The binding site on the ribonuclease VapC from Hyphomicrobiales poses a mixed chemical problem: a strand, a helix and their neighboring loops set aromatic rings, acidic side chains and exposed backbone close together. The binder is a 112-residue nanobody, numbered sequentially along its chain rather than by an antibody scheme. All structures and binding outcomes here come from computation, not measurement.

Target: MAYLLDVSVVIALIDRTHIGHDAANLWFADARPRGWATCPIVENGVVRIMSQSSYPNAQASPAVVAAALQQLCRLPAHEFWPDGLSLTSSTLFDLQALSSAHHVTDMYLLGLAAAHDGKLATFDRRLRTEAVQNGPQHIEIIA

Starting nanobody: EVQLVESGGGLVQAGGSLRLSCVASGIKKDTRRMAWYRQPPGNERDWVATIGRDGGTLADSVKGRFTVSRDNAKNTLYLQMNSLEPEDTATYYCWDLSNRIWGQGTLVTVSS

The nanobody's CDR3 lies along the target's E79–W81 strand, while CDR2 meets the helix ending at target H116. Each design is compared with the parent sequence, the best so far, and every swap is in the nanobody.

One would expect the R33->Q/W95->V/S98->N design to bind far more weakly than the parent sequence. In the parent, R33 of CDR1 forms a salt bridge with target E79, W95 of CDR3 rests on target F80 and P82, and S98 only grazes the strand. The variant has no reliable pose. Losing a charge and a large ring could both matter, but their effects cannot be separated.

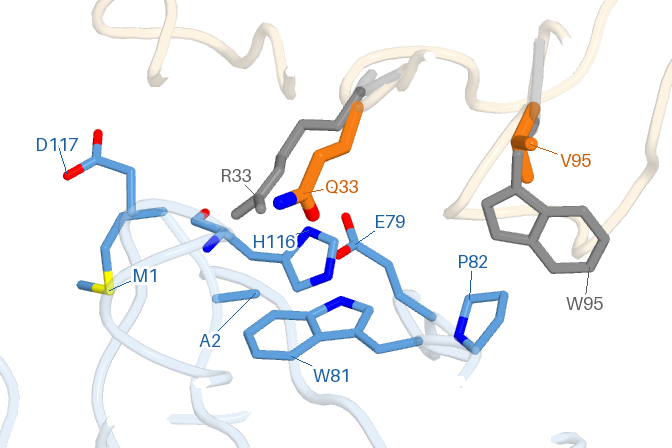
R33->Q and W95->V overlaid on the parent pose near target E79, P82 and H116, with old side chains gray, new ones orange and target residues blue. These views use one predicted model apiece and draw its polar contacts as dashes; the text counts only contacts that most of the models share.

For R100->K, predicted binding deteriorates sharply. This CDR3 arginine lies against target F80, and with lysine the complex cannot be modelled with confidence. Because the charge is conserved, the flat guanidinium group, which suits an aromatic face, may be what counts.

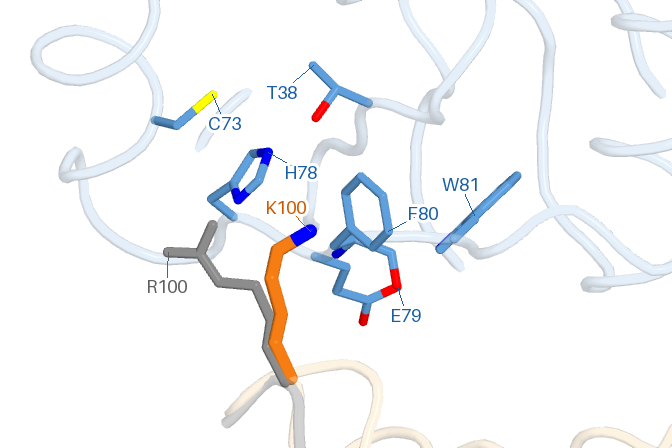
R100->K overlaid on the parent pose near target H78, E79 and F80.

Relative to the parent sequence, T57->K/W95->I/S98->H is predicted to bind worse. In CDR2, T57 hydrogen-bonds to the target's A115 backbone and touches D117, whereas K57 bonds to the A114 backbone and rests on A115. I95 keeps target P82 but loses both the packing and the hydrogen bond at F80. New links from H98 to the target's H78 backbone and from R100 to target E43 apparently do not compensate, though no single swap can be blamed.

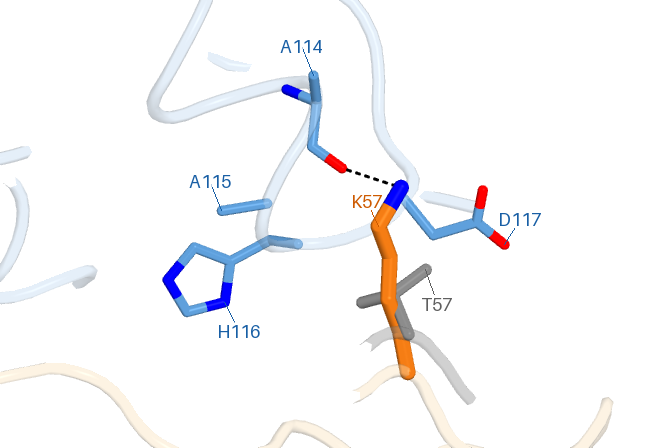
T57->K beside target A114, A115, H116 and D117.

Were the binder to take on L97->D, the expected result would be a large loss of binding. L97 of CDR3 sits against target E79 and W81 and pairs its backbone with F80. Aspartate yields no trustworthy pose, plausibly because it replaces a hydrophobic contact with a negative charge beside a glutamate.

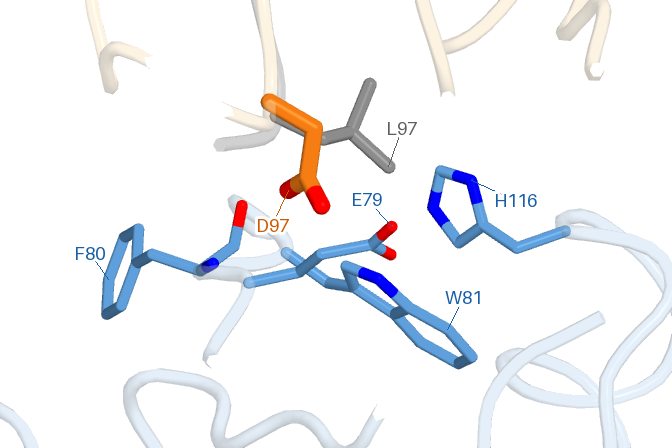
L97->D overlaid on the parent pose near target E79, F80 and W81.

With S98->D, binding is expected to fall far below that of the parent sequence. The serine makes only glancing contact with target H78 and E79, yet the variant has no dependable pose. Repulsion from E79 is a likely cause.

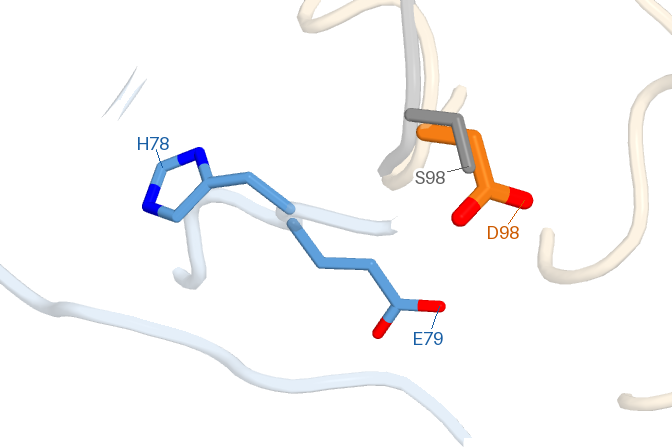
S98->D overlaid on the parent pose near target H78 and E79.

In the event of L97->I, predicted affinity drops steeply. No convincing pose emerges, although isoleucine matches leucine in size and hydrophobicity. Branching next to the backbone may fit poorly against target E79 and W81, or disturb the pairing with F80.

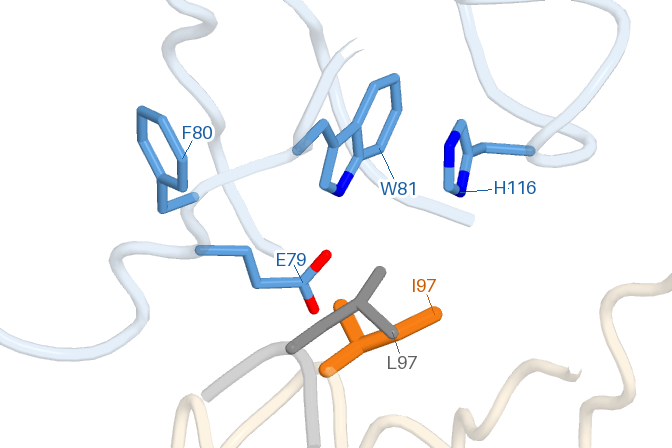
L97->I beside target E79, F80, W81 and H116.

One would expect the T57->Y design to bind much more weakly than the parent sequence. The small threonine fits against target A115 and D117, while tyrosine leaves the pose uncertain. The end of this helix may have no room for a rigid ring.

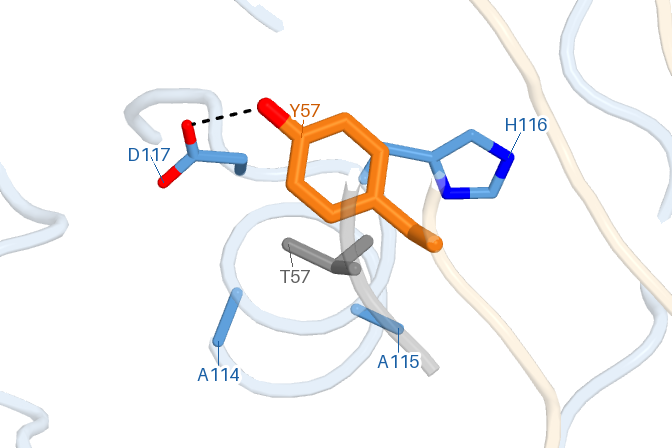
T57->Y beside target A114, A115, H116 and D117.

For S98->R, predicted binding improves. Where serine hardly reaches the target, arginine lies along E79, forms a salt bridge with it and hydrogen-bonds to the backbone of target R34. Nanobody L97 also gains target H116, while T57 loses its contact with D117. Given the opposite result with aspartate, charge complementarity is a reasonable explanation. This design becomes the parent sequence.

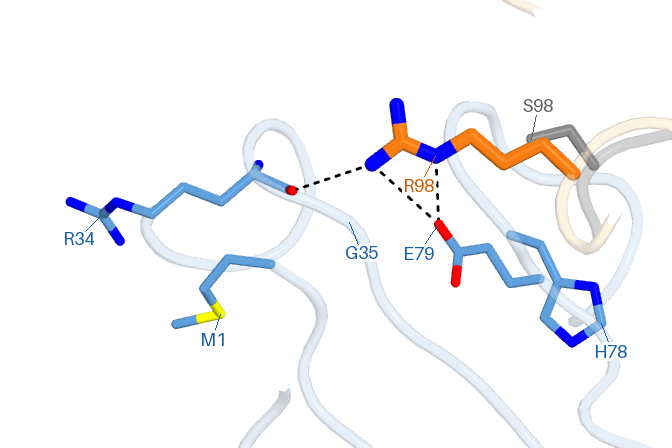
S98->R beside target R34, H78 and E79.

Relative to the new parent sequence, G55->S/L97->F/R100->K is predicted to bind far worse. G55 in CDR2 has no stable target contact, L97 touches target E79, W81 and H116, and R100 rests on F80. The variant cannot be placed reliably. R100->K is already harmful alone, so this result says little about the other two swaps.

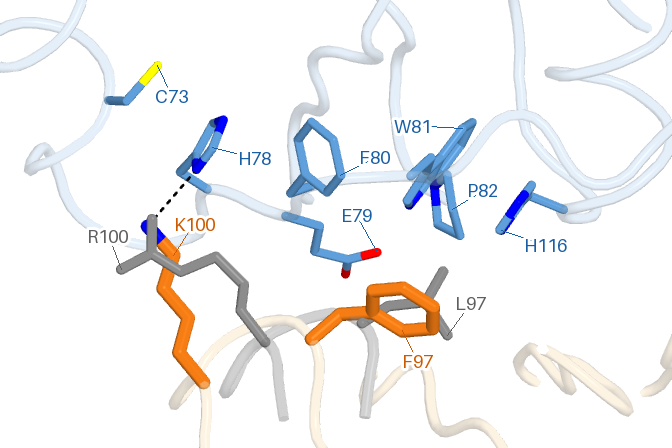
L97->F and R100->K beside target E79, F80, W81 and H116.

Were the binder to take on T57->I, the expected result would be an improvement in binding. The hydrogen bond to the target's A115 backbone gives way to packing against A115 and D117, and nanobody R53 gains contacts with D117. Isoleucine keeps threonine's branched shape and adds nonpolar surface without tyrosine's bulk, which may suit this spot. The swap is carried forward.

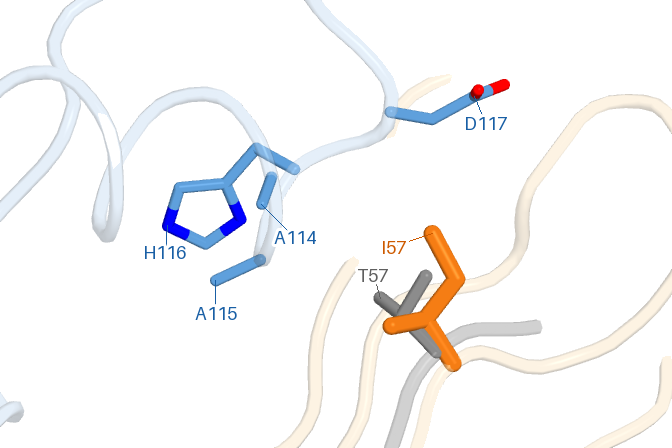
T57->I beside target A115, H116 and D117.

With R53->D/W95->F/L97->F, binding is expected to increase relative to the parent sequence. F97 retains leucine's contacts and adds target P82. F95 still covers target F80 and P82, without tryptophan's hydrogen bond. In CDR2, D53 gives up arginine's salt bridge with target D117 and scarcely meets the target. Better aromatic packing may outweigh these losses, but no swap is tested alone. All three enter the parent sequence.

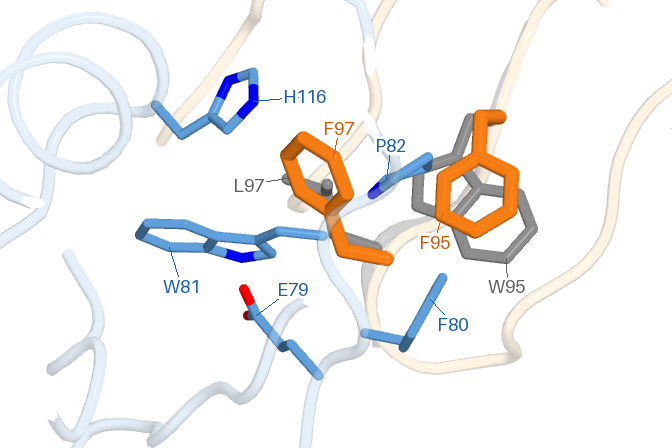
L97->F and W95->F beside target F80, W81, P82 and H116.

In the event of R33->I, predicted affinity decreases greatly. R33 touches target M1, forms a salt bridge with E79 and hydrogen-bonds to the H116 backbone, linking the strand to the helix. Isoleucine's side chain can make neither polar interaction, which probably explains the lack of a credible pose.

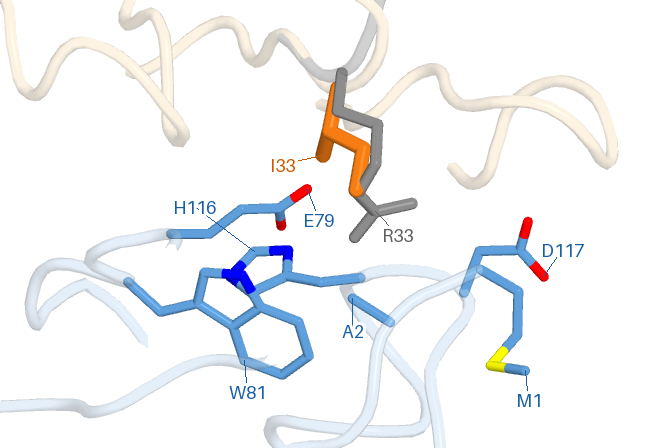
R33->I overlaid on the parent pose near target M1, E79 and H116.

One would expect the T31->S/R98->S/R100->K design to bind far more weakly than the parent sequence. Position 31 in CDR1 has no lasting target contact with either residue. S98 surrenders arginine's packing on target E79, while K100 stays on F80 and adds a hydrogen bond to H78. The loss is consistent with the earlier single swaps, which favor arginine at both CDR3 positions.

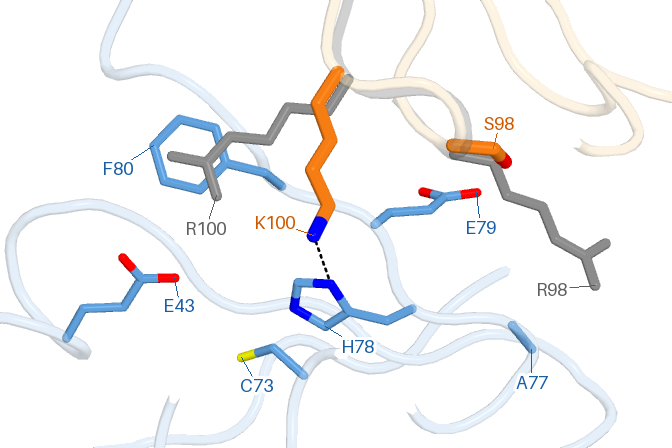
R98->S and R100->K beside target H78, E79 and F80.

For F97->P, predicted binding deteriorates severely. Proline keeps the contact with target E79 and a backbone hydrogen bond with F80, but loses W81, P82 and H116. Nanobody R33 also loses its packing on target M1 and E79. Backbone pairing alone seems insufficient without a side chain that fills this space.

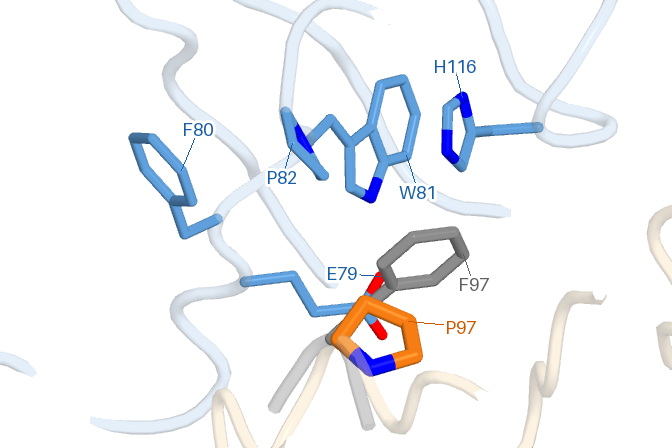
F97->P beside target E79, W81, P82 and H116.

Relative to the parent sequence, F95->Y is predicted to bind about the same. Tyrosine stays on target P82 and trades packing on F80 for a hydrogen bond to its backbone. The exchange appears roughly even, and the parent keeps F95.

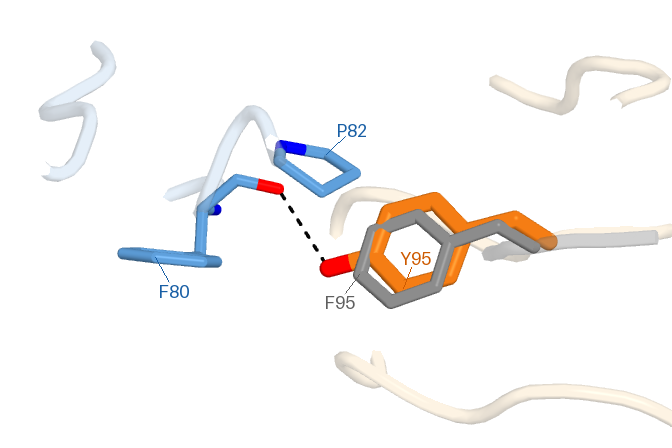
F95->Y beside target F80 and P82.

The best design overall carries R53->D/T57->I/W95->F/L97->F/S98->R. It has a confidently modelled interface and is predicted to bind far better than the starting nanobody.

Final nanobody: EVQLVESGGGLVQAGGSLRLSCVASGIKKDTRRMAWYRQPPGNERDWVATIGDDGGILADSVKGRFTVSRDNAKNTLYLQMNSLEPEDTATYYCFDFRNRIWGQGTLVTVSS

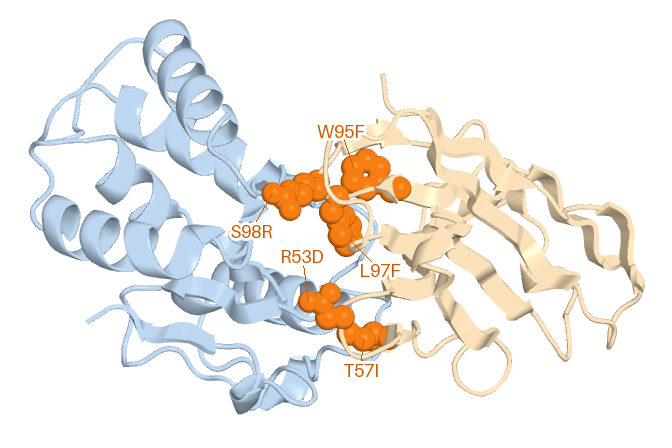
The final complex, with the target pale blue, the nanobody pale orange and the side chains that differ from the start as orange spheres.

For this target, the predictions favor arginine at nanobody positions 33 and 98, beside target E79, and at position 100, against target F80. They favor an aromatic ring at 95, where phenylalanine and tyrosine perform alike, and phenylalanine or leucine at 97, reaching target W81 and H116 while the backbone pairs with F80. Position 57 is best served by a compact hydrophobic side chain against target A115 and D117.

Nanobody Y37 and W102 on target P82, W47 on G84, T50 on H116 and D60 on T91 complete the interface, but are never varied. The swaps to avoid are acids at 97 or 98, isoleucine or proline at 97, tyrosine at 57, isoleucine at 33, and even the conservative lysine at 100.